Designing a nanobody against a DUF4258 domain protein

The target is a DUF4258 domain-containing protein from Pseudomonadota, and the sequence used here may represent just one domain of it.

Target sequence: MSERGVSFEDVVFALQSGGLLDDLVHPNKERYPNQRIFVVRIDDYAWLVPYVEDDKAFFLKTIIPSRKATKEYLRG

Starting nanobody: QVQLQESGGGLVQAGGSLRLSCAASGITISNLLLAWYRQTPGKQRERIAIISVNGRARYVDSVKGRFTISRDDAKNTMYLQMNSLIPEDTAVYYCNLGEPRVGYIERFWGRGTQVTVSS

In silico complex, binder last:
Amino acid sequence: MSERGVSFEDVVFALQSGGLLDDLVHPNKERYPNQRIFVVRIDDYAWLVPYVEDDKAFFLKTIIPSRKATKEYLRG
Amino acid sequence: QVQLQESGGGLVQAGGSLRLSCAASGITISNLLLAWYRQTPGKQRERIAIISVNGRARYVDSVKGRFTISRDDAKNTMYLQMNSLIPEDTAVYYCNLGEPRVGYIERFWGRGTQVTVSS
Repeated sequence: MSERGVSFEDVVFALQSGGLLDDLVHPNKERYPNQRIFVVRIDDYAWLVPYVEDDKAFFLKTIIPSRKATKEYLRG
Repeated sequence: QVQLQESGGGLVQAGGSLRLSCAASGITISNLLLAWYRQTPGKQRERIAIISVNGRARYVDSVKGRFTISRDDAKNTMYLQMNSLIPEDTAVYYCNLGEPRVGYIERFWGRGTQVTVSS
């Protein structure tokens, strides 16, 4: 098992286990006006999960490790 | 069949308080993401509060410090305590459940409850 190979199955487990740390507006509103970002804890690290939404679902786009978010949400 | 029933809305004077409830049936909320949305006429629905499985809550700035989202998994119900209400809080309030799936989170909506804040 790759420790850095986080999958959407890992995100599902984390969200079901209290791992949602924050829900942010995408910082590039001009290029991504309809995207938001979940900040998700998986083990001892924070991951950014950009998503788009409609009434039926949040569609997760990718999973990005974030040292900045790890420091902000988990270290301090 | 998943059904969400909001209650607790109504007319209240500015400065007052209301507590909204959302009772779920056909689904167990204990491992779901829970949120409250509101919608004013002519605008898109906005998420105002979200609460995780372990009770960590986040709010938009316009309601932070005045509104509190909570969950009672044993009763399969979530709540929104609304204090220090202002006329700008007038909206239809919707509860929303998010069920995580691989690659997406499936959403379920209540029918909405009207909150009207008079000045």

Residues are numbered sequentially along each chain, not by an antibody scheme. The site on the target includes a helix carrying Phe8, Glu9, Val12, Leu15 and Gln16, followed by a loop and strand running from Gly18 to the acidic pair Asp22 and Asp23. It also takes in Phe38 and a strand-loop-strand segment from Glu53 to Leu60.

In the starting complex, the nanobody's CDR3 loop lies along this last segment and against the helix, while CDR1 and CDR2 cover target Gln16 through Asp22. Framework residues Arg45 and Arg47 form salt bridges with target Asp55 and Asp23. All structures and binding effects described here come from computation rather than measurement. Each step is compared with the parent sequence, meaning the best design so far.

1. Replacing Asn54 with Val, Gly103 with Val and Tyr104 with Trp is expected to hurt binding greatly. In the parent, Asn54 hydrogen-bonds to the backbone of target Gly18, Gly103 pairs its backbone with target Leu60, and Tyr104 rests on target Phe59. The variant cannot be placed reliably on the target. Extra bulk may disturb the backbone pairing, but no single replacement can be blamed, and the parent sequence stands.

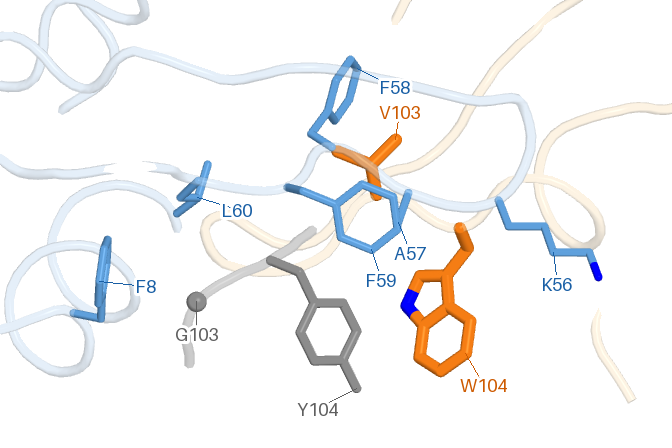
Tyr104 to Trp and Gly103 to Val are overlaid on the parent's pose near target Phe8, Phe59 and Leu60, with old side chains gray, new ones orange and target residues blue. Only one of the repeated predictions is pictured each time, with dashes for its possible hydrogen bonds; only those that persist from model to model count as bonds in the text.

2. Arg58 to Lys with Pro100 to Phe is expected to hurt. Lysine keeps the salt bridge to target Asp22, but lacks arginine's packing there and its hydrogen bond to the backbone of target Leu21. Phe100 touches target Leu15 and Gln16, whereas proline also reaches Val12. Binder Asn31, Leu33 and Ile105 lose packing too, so the cost may be spread across the interface. The pair is dropped.

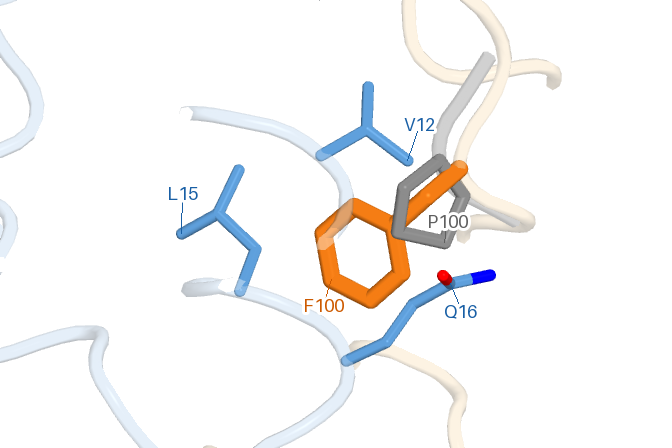
Pro100 to Phe is shown beside target Val12, Leu15 and Gln16.

3. On its own, Pro100 to Val is expected to hurt. Like proline, valine meets target Val12, Leu15 and Gln16. Elsewhere, however, binder Leu33 leaves target Leu20, Ile105 leaves target Leu15, and Arg45 loses its salt bridge. Valine may change how CDR3 sits while adding nothing in return, and the parent keeps its proline.

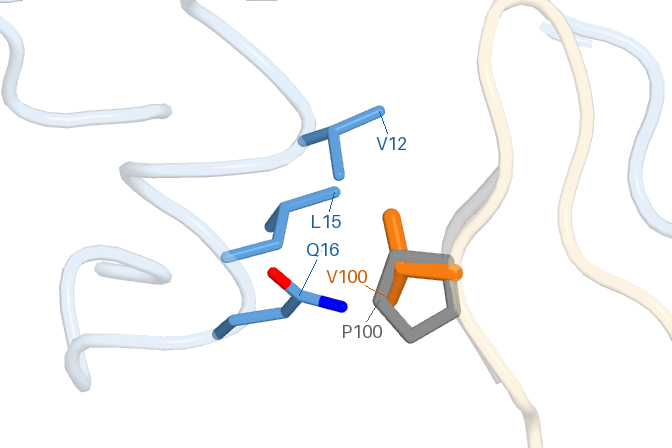
Pro100 to Val is shown against target Val12, Leu15 and Gln16.

4. Together, Arg101 to Val, Ile105 to Asn and Arg107 to Tyr are expected to hurt severely. In the parent, Arg101 only grazes target Val12, but Ile105 nestles against target Leu15, Phe38 and Phe58. Arg107 forms a salt bridge with target Glu53, hydrogen-bonds to the backbone of Asp54 and lies along Asp55 through Phe58. No dependable complex emerges for the variant, which is discarded. A polar group in a hydrophobic patch and a lost charge are both plausible causes.

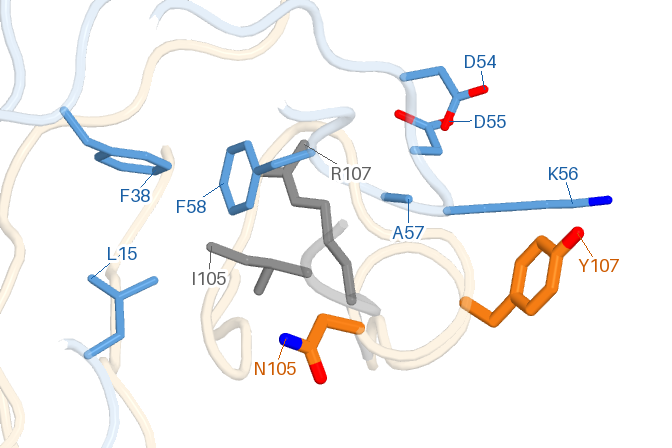
Arg107 to Tyr and Ile105 to Asn are overlaid on the parent's pose near target Leu15, Phe38 and Asp54 through Phe58.

5. This step combines Leu33 to Ile, Arg58 to Ser and Pro100 to Val, and is expected to hurt. Ile33 keeps target Leu20 and adds Leu15, while Val100 retains proline's helix contacts. The short, neutral Ser58 offers target Asp22 a hydrogen bond in place of a salt bridge. Binder Tyr37 gains a hydrogen bond to target Glu53, but Asn31, Ile105 and Arg107 lose some packing. Since Val100 is unfavorable alone, this discarded variant says little about the other two replacements.

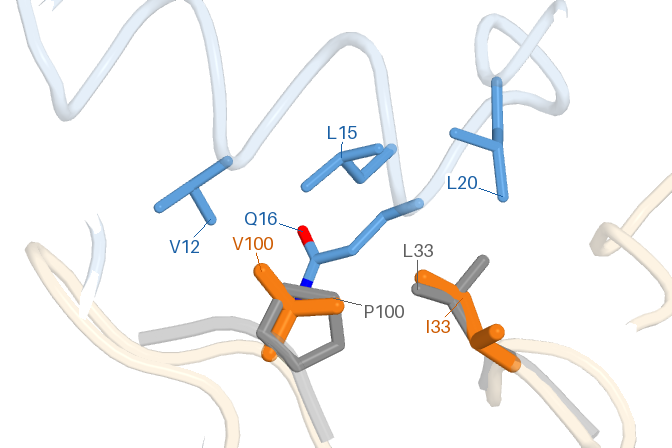
Pro100 to Val and Leu33 to Ile appear with target Val12, Leu15, Gln16 and Leu20.

6. The single replacement Arg107 to Trp is expected to hurt greatly. The variant has no well-defined binding position and is set aside. Arginine's flexible chain follows the target's loop and brings a positive charge to target Glu53. A rigid, neutral indole probably cannot fill that role.

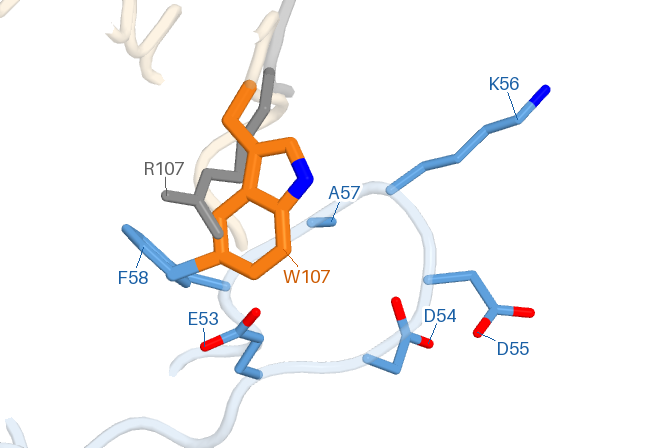
Arg107 to Trp is shown beside target Glu53 through Phe58.

7. Ile105 to Phe, Glu106 to Trp and Arg107 to Leu are jointly expected to hurt badly. Glu106 has only a glancing contact with target Lys56, but its neighbors supply the packing on target Phe38 and Phe58 and the salt bridge to Glu53. Crowding and loss of charge could both matter, though without a reliable complex this remains an inference. The parent sequence is unchanged.

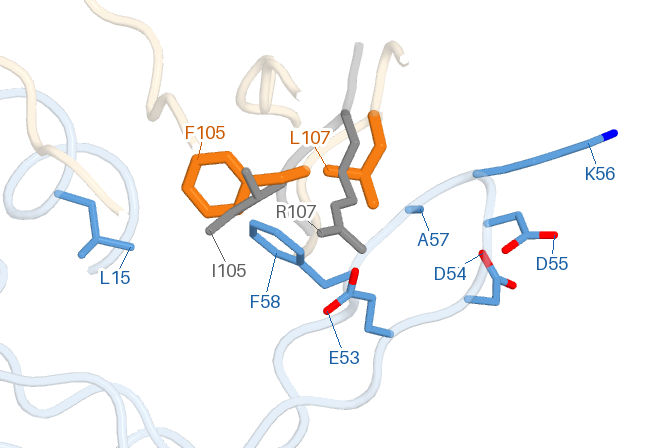
Arg107 to Leu and Ile105 to Phe appear with target Leu15 and Glu53 through Phe58.

8. Changing only Arg107 to Tyr is expected to hurt severely. Again the nanobody finds no convincing position. Tyrosine can donate a hydrogen bond but cannot replace the salt bridge to target Glu53. Along with step 6, this suggests that the acidic segment favors arginine's charge and shape, and Arg107 stays.

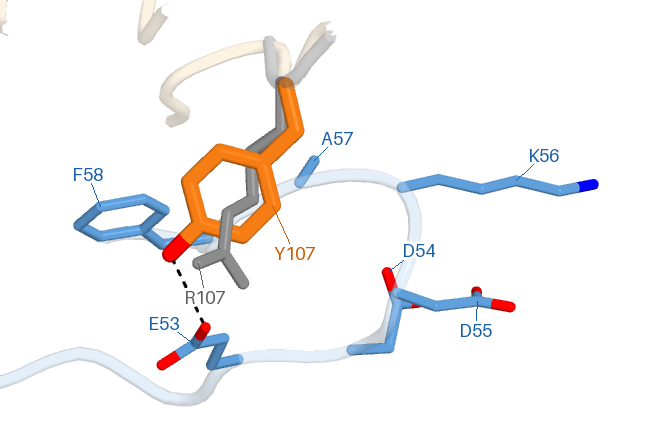
Arg107 to Tyr is shown beside target Glu53 through Phe58.

9. Pairing Asn54 to Gly with Pro100 to Phe is expected to hurt. Glycine gives up the hydrogen bond and most of the contact with target Gly18, while Phe100 covers the same helix residues as proline. Binder Tyr37 and Ser52 gain contacts with target Glu53 and Leu20, respectively, but Asn31, Leu33 and Ile105 lose packing. The losses apparently outweigh the gains, and the pair is not kept.

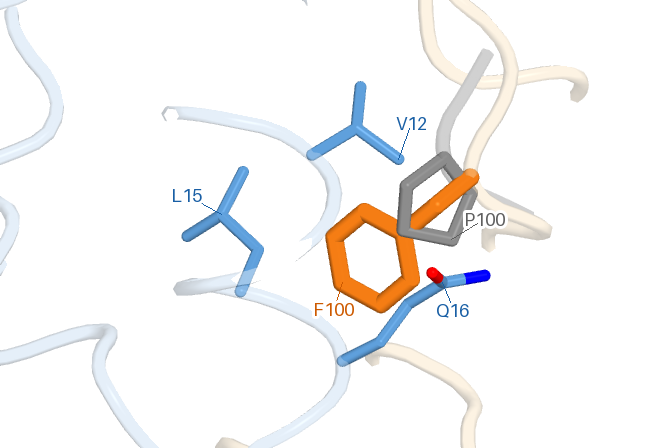
Pro100 to Phe appears with target Val12, Leu15 and Gln16.

10. Arg101 to Ile with Gly103 to Trp is expected to hurt greatly. The variant yields no trustworthy complex and is dropped. Arg101 scarcely meets target Val12, whereas Gly103 makes a backbone hydrogen bond with target Leu60. That makes position 103 the likelier source of trouble, although this step cannot separate the two.

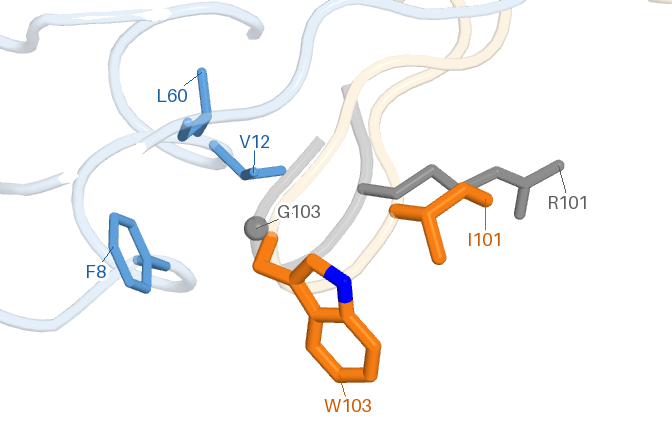
Gly103 to Trp and Arg101 to Ile are shown near target Phe8, Val12 and Leu60.

11. Leu33 to Val and Tyr104 to Phe, made together, are expected to hurt. Both smaller side chains keep their partners, target Leu20 and Phe59 respectively. Binder Val53 gains contact with target Ser17, and Arg45 loses its salt bridge to target Asp55. These changes do not clearly explain the result, and the parent sequence stands.

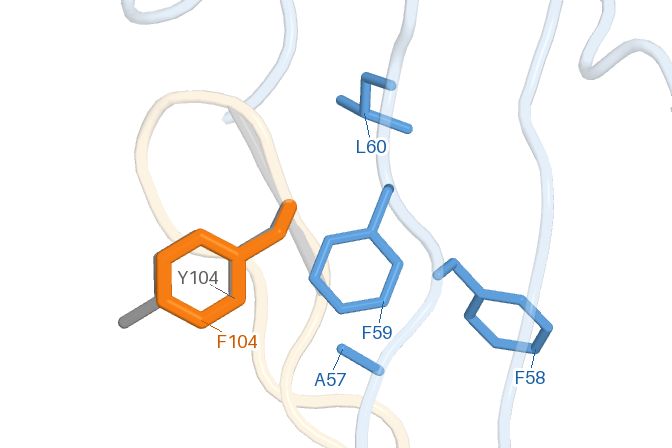
Tyr104 to Phe is shown beside target Ala57 through Leu60.

12. By itself, Gly103 to Trp is expected to hurt severely. No reliable binding position remains, so this replacement is sufficient to account for step 10. Having no side chain, glycine probably lets the backbone approach target Leu60 in a way that tryptophan, and perhaps the valine of step 1, cannot. Gly103 is retained.

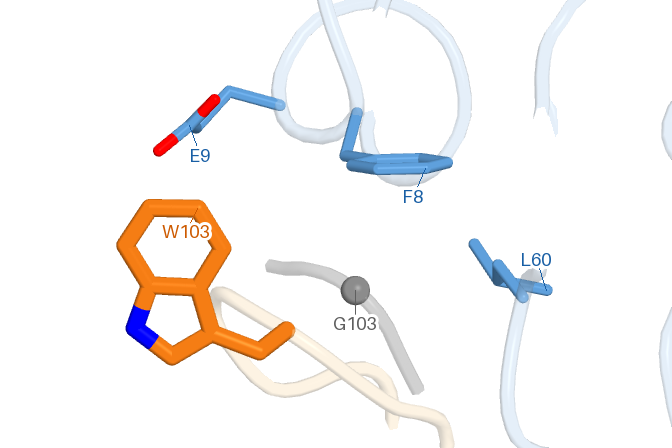
Gly103 to Trp appears with target Phe8, Glu9 and Leu60.

13. The combination of Thr28 to Ser, Arg56 to Lys and Ile105 to Phe is expected to hurt greatly. Position 28 has no lasting target contact before or after, and position 56 moves from target Leu21 to Tyr73. Phe105 still touches target Phe38 and Phe58, but trades Leu15 for Leu20 and loses the backbone hydrogen bond to Phe58. The whole nanobody shifts, with Arg47 switching from target Asp23 to Asp22. The larger ring may pry the paired backbones apart, though it is not tested alone. None of these replacements is kept.

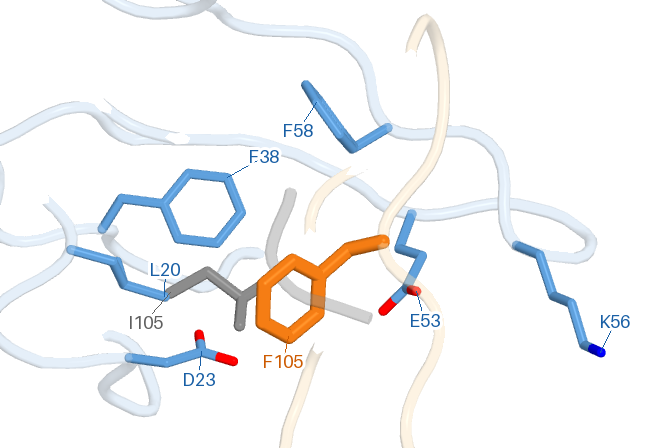
Ile105 to Phe is shown near target Leu20, Phe38 and Phe58, with the parent overlaid on the variant's pose.

14. Arg58 to Leu plus Val102 to Lys is expected to hurt. Leucine lies against target Leu20, Leu21 and Asp22 but can form neither arginine's salt bridge nor its hydrogen bond. Lys102 hardly reaches target Glu9, where valine packs, so nearby opposite charges do not guarantee a salt bridge. Binder Asn31 and Arg45 also lose contacts, and the variant is set aside.

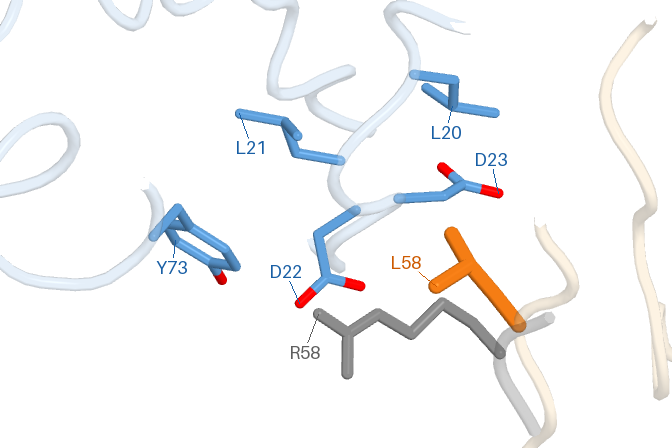
Arg58 to Leu appears with target Leu20 through Asp23 and Tyr73.

15. On its own, Asn31 to Thr is expected to help. Both side chains rest against target Gln16, and the only contact change is the loss of binder Arg45's salt bridge. Threonine's compact, branched shape may fit better, but the contacts do not explain the gain. This variant becomes the parent sequence.

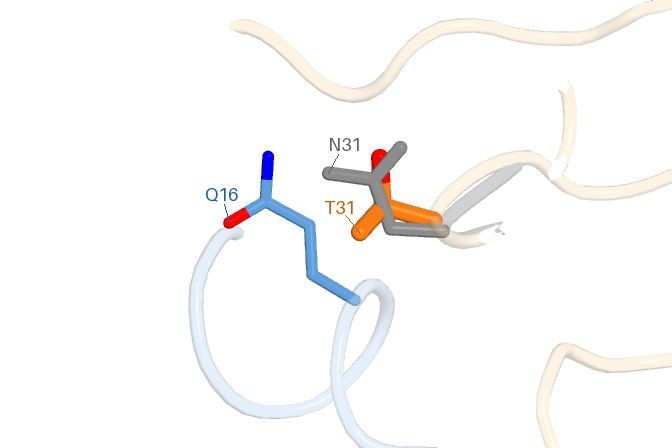
Asn31 to Thr is shown beside target Gln16.

16. Together, Ser52 to Phe, Pro100 to Phe and Arg101 to Lys are expected to help. Where serine only brushes target Gly18 and Leu20, Phe52 spreads across Leu20 through Asp23. Phe100 keeps target Leu15 and Gln16 but not Val12, and position 101 stays peripheral. Binder Leu33 moves from target Leu20 to Phe38 and Phe58, Val53 moves from target Gln16 to Gly18, and Arg56 loses its packing on target Leu21. Because Phe100 also occurs in unfavorable steps 2 and 9, the new surface covered by Phe52 is an attractive explanation, but an unproven one. All three replacements are carried forward.

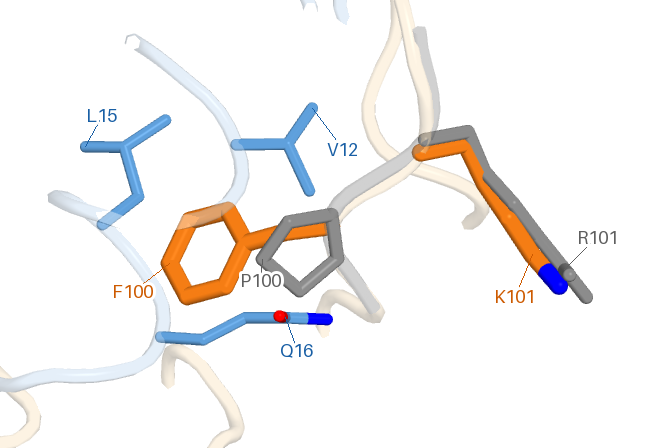
Pro100 to Phe and Arg101 to Lys appear with target Val12, Leu15 and Gln16.

17. Arg58 to Lys with Ile105 to Val is expected to help. Lysine preserves the salt bridge to target Asp22 and adds a hydrogen bond to the backbone of Asp23. Valine keeps isoleucine's packing on target Phe38 and Phe58, along with the backbone pairing. Binder Arg56 gains a salt bridge to target Asp22 and the Phe100 backbone bonds to target Gln16, although Leu33 leaves target Phe58. The richer polar network may explain the gain, which cannot be assigned to either replacement alone. Both are kept.

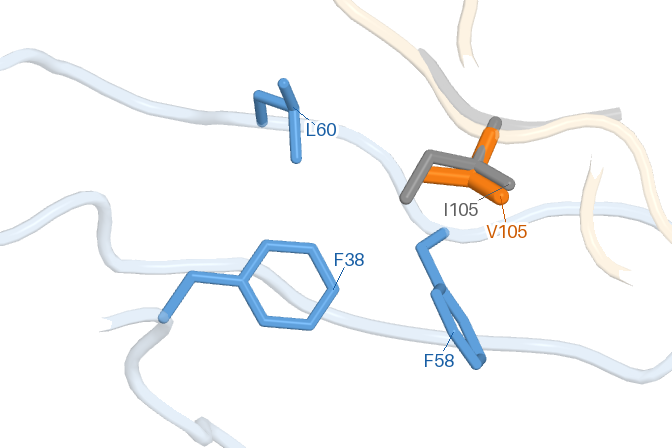
Ile105 to Val is shown beside target Phe38, Phe58 and Leu60.

The design from step 17 is the best overall, with a confidently modelled interface and much better predicted binding than the starting nanobody. It carries Asn31 to Thr, Ser52 to Phe, Arg58 to Lys, Pro100 to Phe, Arg101 to Lys and Ile105 to Val.

Final nanobody: QVQLQESGGGLVQAGGSLRLSCAASGITISTLLLAWYRQTPGKQRERIAIIFVNGRAKYVDSVKGRFTISRDDAKNTMYLQMNSLIPEDTAVYYCNLGEFKVGYVERFWGRGTQVTVSS

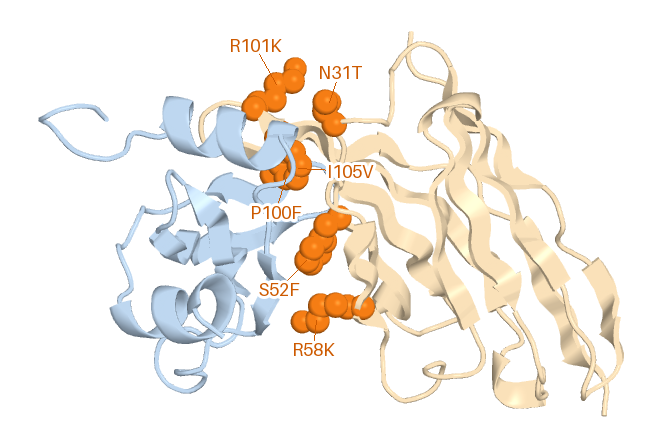
The final complex shows the target in pale blue and the nanobody in pale orange, with side chains that differ from the start as orange spheres.

The predictions favor a binder whose CDR3 pairs backbone to backbone with target Lys56, Phe58 and Leu60. That arrangement appears to want glycine at binder position 103, a branched aliphatic residue such as valine or isoleucine at 105, and arginine at 107 to reach target Glu53. Among them, binder Tyr104 supplies aromatic packing on target Phe59.

Outside CDR3, they favor threonine at binder position 31 against target Gln16, phenylalanine at 52 across target Leu20 through Asp23, and positive side chains at 47, 56 and 58 facing target Asp22 and Asp23. Binder Phe100 and Lys58 occur in both favorable and unfavorable combinations, so they are best kept with the replacements that accompany them here.

The clearest choices to avoid in the binder are tryptophan at 103, a neutral aromatic at 107 and, less severely, valine at 100. Evidence from combined replacements also argues against asparagine or phenylalanine at 105 and against removing the positive charge at 58.